# Reading a minibinder interface on a Thermoplasma DUF309 protein

Target, a DUF309 domain-containing protein from Thermoplasma: MKVRCILFCDGGDLPGIQNAIIRRHSDSLELSFFIDDRKISEILNENCSYAIVLCQDCKKDFHADPDAAFRNARYLVSRERFWEAHEALEDAWRSAYGSRKDRIQALIWIVAAQVHWQMGQADTAVRMHQKAMDVISSDLEFHYPLTANEFDHLISRV

Starting minibinder, 63 residues: MKVKLEDLFLANAILVLKRKDGKIVWLYVDRDTGRIYLINYEDSEEAEEITPEEAEEVIEEFR

Backbone model:
Amino acid sequence: MKVRCILFCDGGDLPGIQNAIIRRHSDSLELSFFIDDRKISEILNENCSYAIVLCQDCKKDFHADPDAAFRNARYLVSRERFWEAHEALEDAWRSAYGSRKDRIQALIWIVAAQVHWQMGQADTAVRMHQKAMDVISSDLEFHYPLTANEFDHLISRV
Amino acid sequence: MKVKLEDLFLANAILVLKRKDGKIVWLYVDRDTGRIYLINYEDSEEAEEITPEEAEEVIEEFR
């Protein structure tokens, strides 16, 4: 069965994974790709010993309430797992209305800007971050990585 | 990179860990019950329910 896999590597030689998306962390790499679940053992090694599997056929239509969504996103930000933090914030976004929904969308853009930076798309990252800052009226300058404490401050403006 | 128990409680995630002895272990949470399950692929494909403390021990072995 094909599943989305997110593989975490501490550096060293990367497994030869065709069409993997690479997201750079401060001290490590995150590889995202689709794979047959029976082949996951072949890509794990001592430098890439941990993976997260996202299965579309698994029982998974769980959506966190808004407060849990923010807590989950904060944890993921603290781990430089910004793509997953983006996904977690959508749970809060779905239940919001009006200007609060716009400000949550801005949080999503802030985290997405970190993902763009991780993928080498620096100009896009800076522009997206600035657009989000305008919406939530913050003067935080773009930098990588966004910290969990800075993220808490941005949440307080939502 | 450290795996933490909190990773089990993020939505839609199954942890796949390569133990120091080379065995592959799968950890996940049943979202309906909150129960934690472990599969050791080499011994059985049956899920074994484990406690949070047991899950923490499994995670510590992969650090």

The site centers on a target strand running from Y50 to L54. The binder's first strand pairs with it through backbone hydrogen bonds, while its second strand lies against target I40, S41 and L44. The binder's N-terminal loop and first helix meet target N72, Y75, L76, R79 and R81.

All structures and binding effects here are computed, and none has been measured. Each round mutates the running best and is compared with it.

## The N-terminal region and the approach to the first strand

Round 1 makes V3->P in the binder's opening loop, and the modelled interaction gets stronger. Both side chains pack against target Y50. Elsewhere, binder D7 gains contact with target I52, and binder N12 forms a backbone hydrogen bond with target C55. Proline restricts the backbone, so it may hold the loop in a useful shape. This becomes the running best.

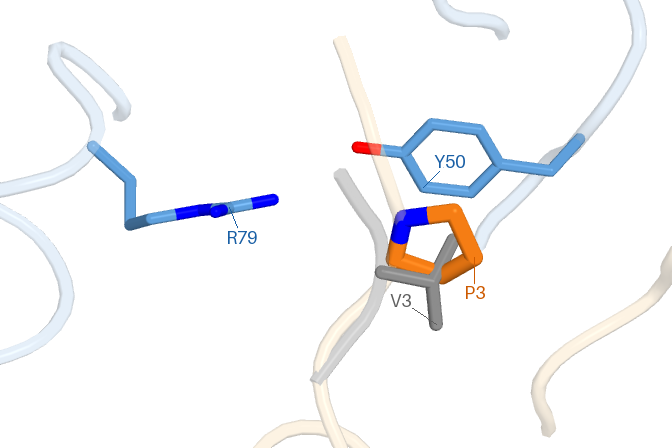
V3->P beside target Y50 and R79, with the old side chain gray, the new one orange and target residues blue. These views use one predicted model apiece and draw its polar contacts as dashes; the discussion ignores those that don't recur across predictions.

Round 2 combines A11->G, in the loop after the first helix, with W26->L in the second strand. Predicted binding stays about level. The alanine's contact with target F62 and the tryptophan's with target I40 both disappear, as does the new bond to target C55. These contacts seem dispensable here, but the mutations are not kept.

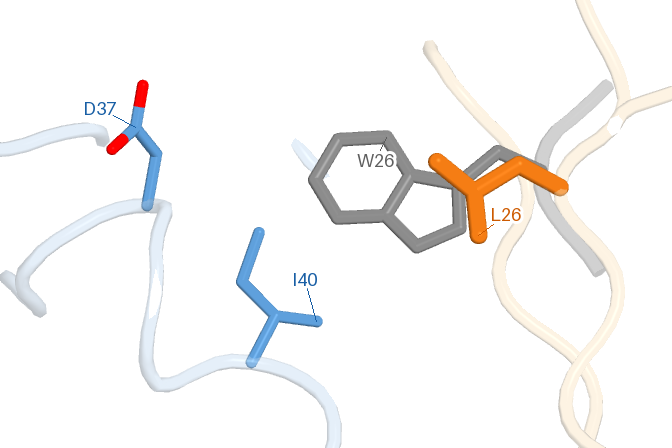
W26->L near target D37 and I40.

In round 3, A11->H leaves the calculation essentially indifferent. Histidine gives up target F62 and only grazes target L54 and E84, and the C55 bond is again lost. The larger side chain finds no real partner, and alanine stays.

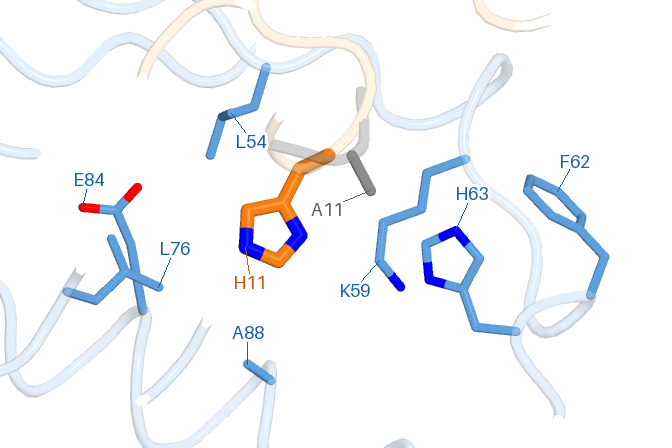
A11->H with target L54, F62 and E84 among the surrounding residues.

Round 4 pairs the loop mutations P3->I and N12->I, which are predicted to diminish binding sharply. The original residues touch target Y50 and C55, respectively, but the variant cannot be placed reliably on the target. Isoleucine branches close to the backbone and could disturb either loop, so neither mutation can be singled out.

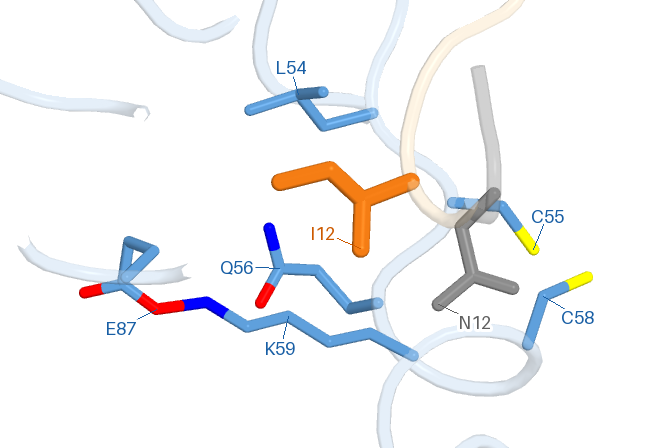
N12->I near target L54, C55 and Q56.

## The paired strand and its flanking loops

With A13->V in the binder's first strand, round 5 barely changes the modelled interaction. Alanine only brushes target I52, V53 and L54, whereas valine packs against I52 and L54. Binder D7 loses its own I52 contact, which may offset the gain.

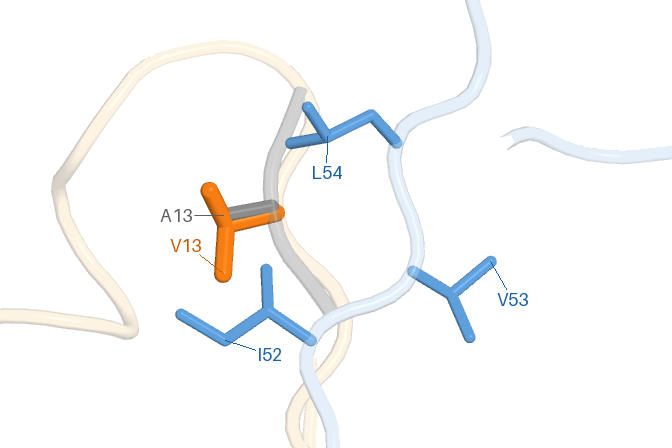
A13->V opposite target I52, V53 and L54.

Round 6 tries A13->Y, and predicted binding again holds steady. Tyrosine packs against target I52, L54 and E84 and hydrogen-bonds to E84. There is evidently room for a ring, but extra contact does not automatically help. Alanine remains.

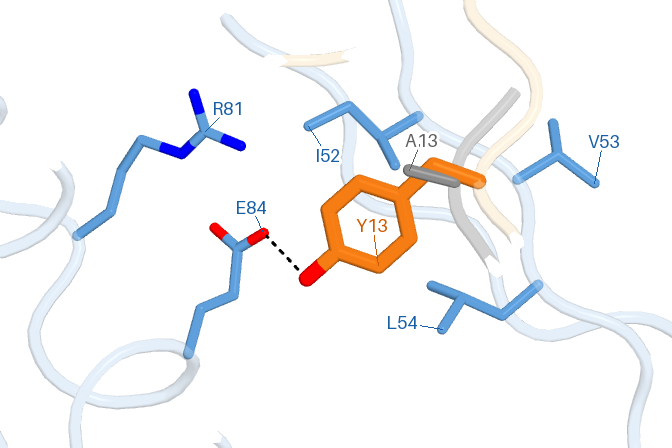
A13->Y with target I52, L54, R81 and E84.

Round 7 brings L10->Y, just after the first helix, and V16->M in the first strand. The pair is disfavored by the calculation. Leucine rests on target N72, Y75 and L76, while tyrosine holds only N72. Methionine keeps valine's contact with target I40 and its backbone bond to A51, and also reaches L44. Binder D7 rearranges and the bond to target C55 goes. The lost leucine packing is a plausible cause, though either mutation could contribute.

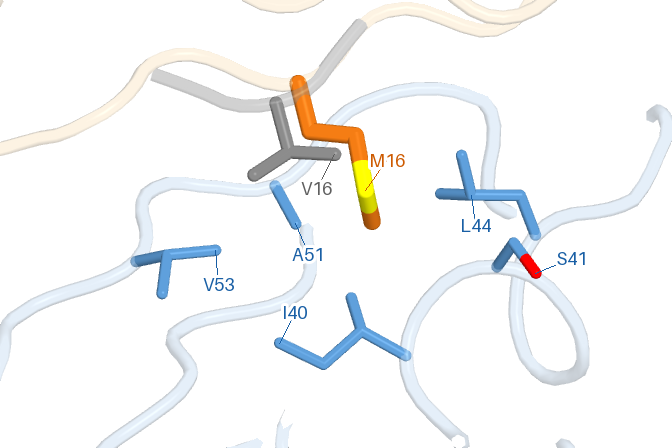
V16->M near target I40, L44, A51 and V53.

In round 8, K2->E in the opening loop and A13->M in the first strand weaken the modelled interaction. Binder position 2 keeps its backbone hydrogen bond to target R79 despite the charge reversal. Methionine packs against target I52, L54 and E84, much as tyrosine does. These contacts do not explain the decline.

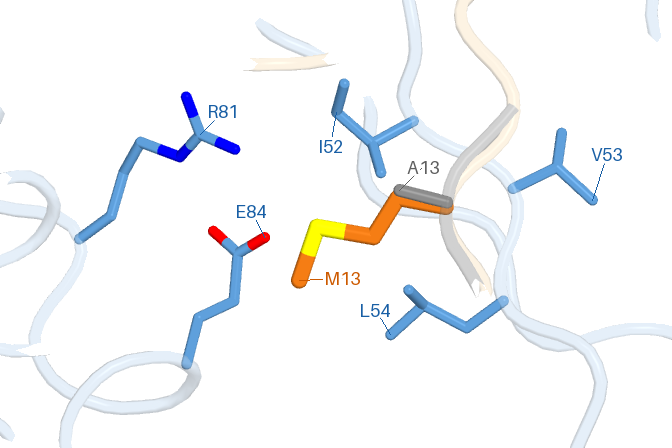
A13->M beside target I52, L54 and E84.

Round 9 introduces L17->F in the first strand and F62->H near the binder's C terminus, and together they are predicted to boost binding. Phenylalanine takes over leucine's contact with target Y50, setting one aromatic ring against another. Histidine hydrogen-bonds to target S49, which the old phenylalanine only skims.

Binder D7 also adds a hydrogen bond to target Y50 and a salt bridge to R79, while leaving I52. Binder M1 gains packing on target R81, binder K4 no longer sits close to the like charge of target R79, and binder K18 loses contact with target L44. The credit cannot be divided between the mutations, and both enter the running best.

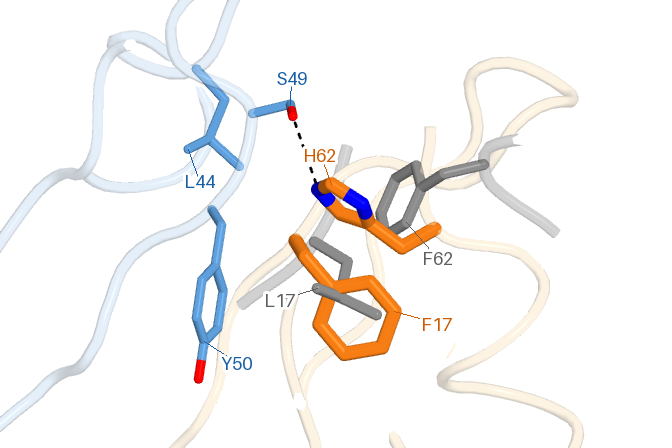
L17->F and F62->H with target L44, S49 and Y50.

Round 10 makes the loop mutation A11->I, and the modelled interaction gets much weaker. Alanine now has no persistent target contact, and isoleucine merely grazes target L54 and K60. Farther away, binder M1 loses its bond to target D10, binder D7 loses its Y50 bond and Y75 packing, and binder K4 approaches target R79 again. Since glycine and histidine are tolerated on the earlier design, branching near the backbone may be the problem, distorting the loop that leads back to the N terminus.

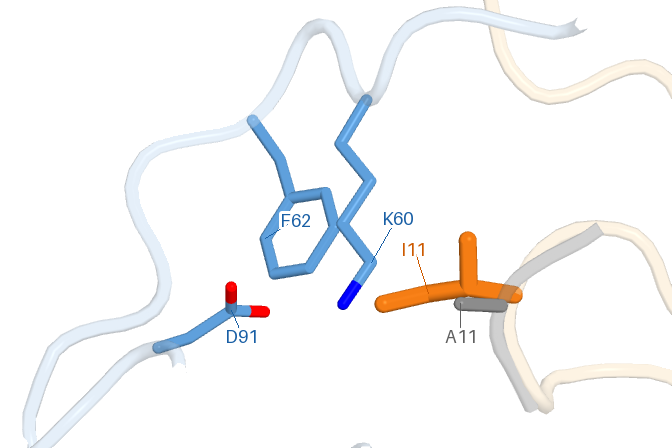
A11->I near target K60, F62 and D91.

Round 11 tests K2->R and S44->L, both in binder loops, with no appreciable effect on predicted binding. Arginine keeps the bond to target R79, as expected for a backbone interaction. Neither serine nor leucine at binder position 44 engages the target. Binder R63 picks up contact with target S49, but the running best is unchanged.

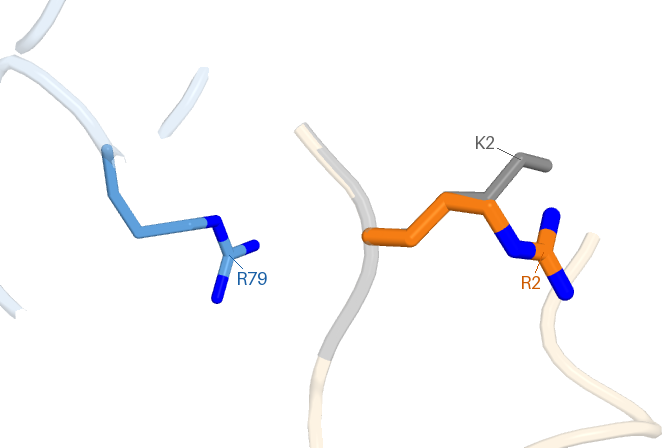
K2->R beside target R79.

## Both strands and the first helix

F9->Q in the first helix joins W26->L in the second strand for round 12, and the calculation disfavors them. Binder position 9 has no lasting target contact either way, while position 26 again loses target I40. Binder D7 trades its salt bridge with target R79 for contact with I52. Because W26->L is tolerated in round 2, F9 may support the binder's own fold, though the different background leaves this uncertain.

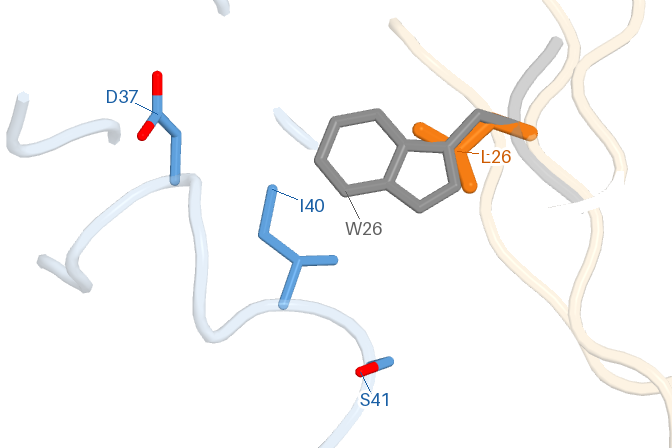
W26->L with target D37, I40 and S41.

Round 13 couples P3->Q in the opening loop with I14->F in the first strand. Predicted binding drops steeply. Proline normally rests on target Y50 and isoleucine pairs through its backbone with target V53, but the variant has no dependable bound arrangement. A looser loop or a crowded strand could be responsible.

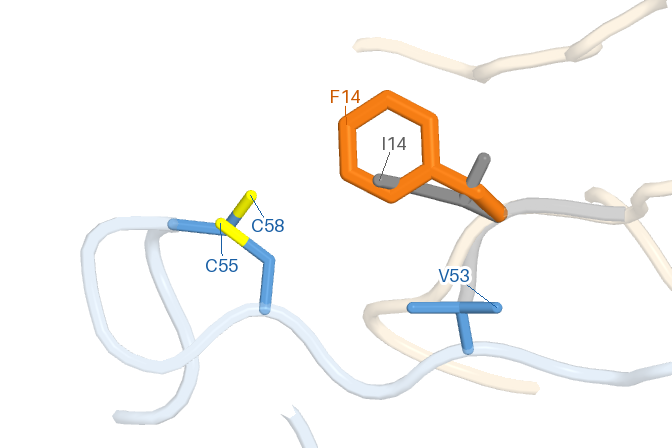
I14->F near target V53, C55 and C58.

For round 14, I24->Y in the second strand is predicted to diminish binding. Tyrosine retains isoleucine's packing against target S41 and L44 and adds a hydrogen bond to the S41 backbone. The contacts alone do not account for this result; a compact aliphatic side chain may simply fit the helix surface better.

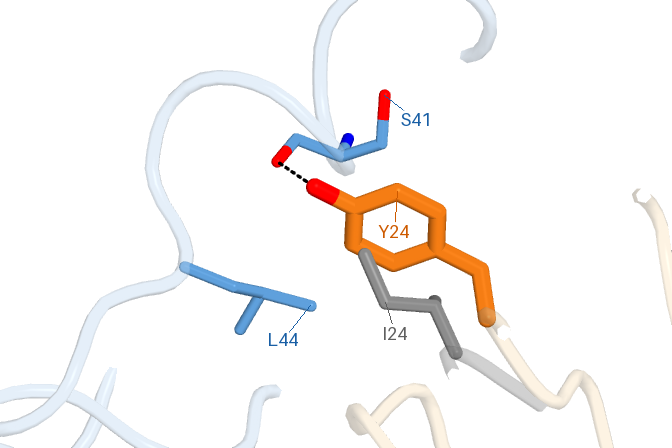
I24->Y against target S41 and L44.

Round 15 makes V16->L in the first strand and R63->Y at the C terminus, and the pair is strongly disfavored by the calculation. Leucine keeps the contacts with target I40 and A51 and extends to L44. Tyrosine packs against target N45, E46 and S49 but cannot replace arginine's salt bridge to E46. Binder D7 loses its bonds to target Y50 and R79, and binder M1 leaves R81. Both larger residues tried at position 16 appear in disfavored pairs, which suggests limited room without proving it.

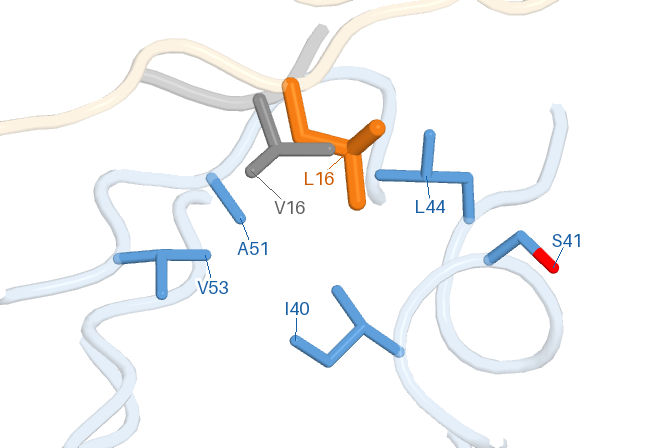
V16->L among target I40, S41, L44, A51 and V53.

## The loops and the surface around target Y50 and Y75

In round 16, the loop mutations P3->I and R31->E make the modelled interaction weaker. Isoleucine still packs against target Y50, so it does not by itself abolish docking on this background. Glutamate loses arginine's contact with target F62, and binder R63 loses packing on target E46. Lost proline rigidity and lost arginine contact are both possible causes.

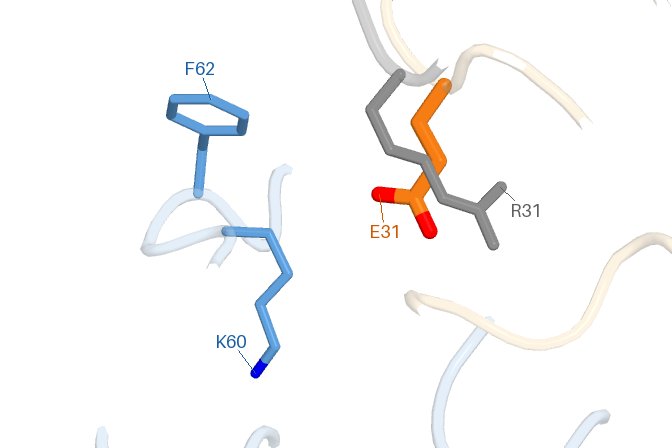
R31->E near target K60 and F62.

Round 17 changes only L10->G, just past the first helix, and is predicted to diminish binding greatly. Glycine hardly reaches target N72, Y75 and L76, where leucine packs. Binder M1 also shifts toward target S28, losing D10, R79 and R81. Leucine therefore looks like a hydrophobic anchor that helps position the whole N-terminal segment.

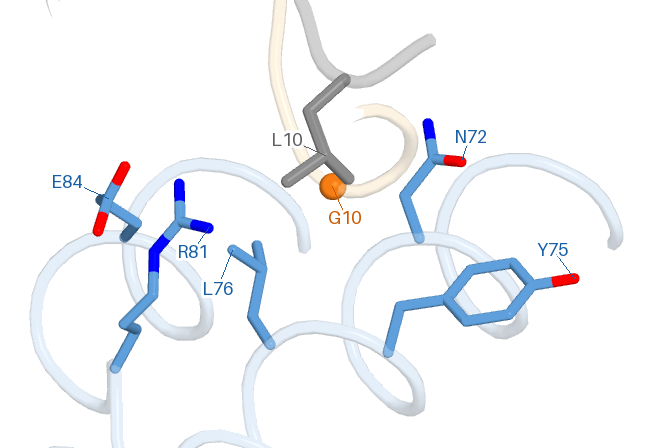
L10->G opposite target N72, Y75 and L76.

L15->Y in the first strand is round 18, and the calculation disfavors it heavily. Tyrosine keeps leucine's contact with target Y50, adds I52 and hydrogen-bonds to R81. However, binder K18 loses its backbone bond to target S49, and binder R63 loses packing on target E46. The larger ring may pry open the end of the strand pairing.

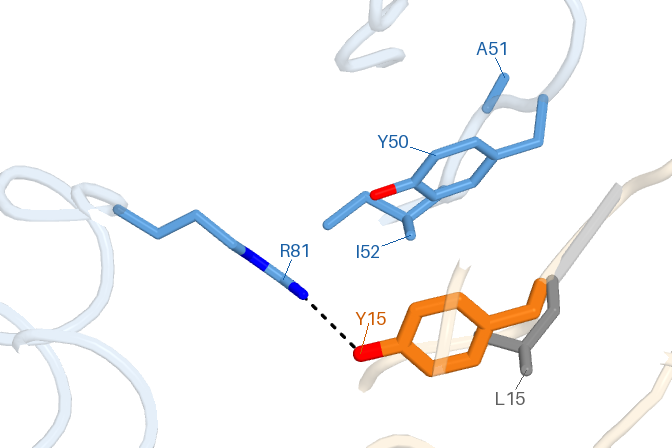
L15->Y with target Y50, A51, I52 and R81.

Round 19 makes P3->S in the opening loop, and the modelled interaction becomes far weaker. Where proline sits against target Y50, serine yields no trustworthy placement of the binder. Valine and isoleucine can both support docking, so this position probably needs nonpolar packing, with proline adding useful rigidity.

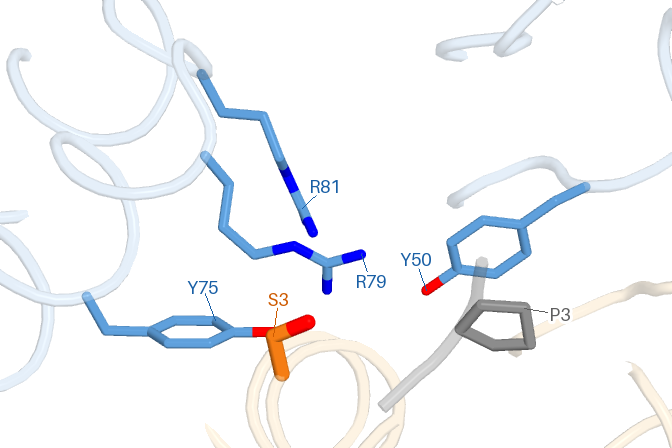
P3->S, overlaid on the earlier design's pose, with target Y50, Y75, R79 and R81.

## The complete interface

The overall best design, from round 9, is: MKPKLEDLFLANAILVFKRKDGKIVWLYVDRDTGRIYLINYEDSEEAEEITPEEAEEVIEEHR

It carries V3->P, L17->F and F62->H. Its interface is modelled with confidence, and it is predicted to bind much better than the starting design.

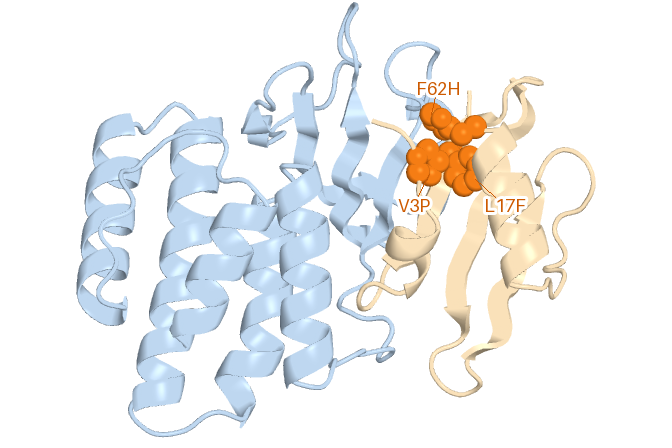
The final complex, with the target pale blue, the binder pale orange and side chains that differ from the start as orange spheres.

The predictions favor a binder that pairs its backbone with target S49, A51 and V53 and surrounds target Y50 with nonpolar side chains: proline at 3, leucine at 15 and phenylalanine at 17. Binder L10 supplies the hydrophobic contact with target N72, Y75 and L76. Compact aliphatic residues, V16 and I24, suit the target helix surface around I40 and S41.

Polar contacts complete the preferred interface. Binder D7 links target Y50, Y75, R79 and R81, although it is never mutated directly. At the other end, binder H62 hydrogen-bonds to target S49 and binder R63 pairs with target E46, with support only from paired mutations.

The calculations argue against serine at binder position 3, glycine at 10, isoleucine at 11 and tyrosine at 15 or 24. Added bulk at 13 brings no predicted gain. Keeping the strand pairing and the N-terminal contacts intact appears to matter more than reaching additional target residues.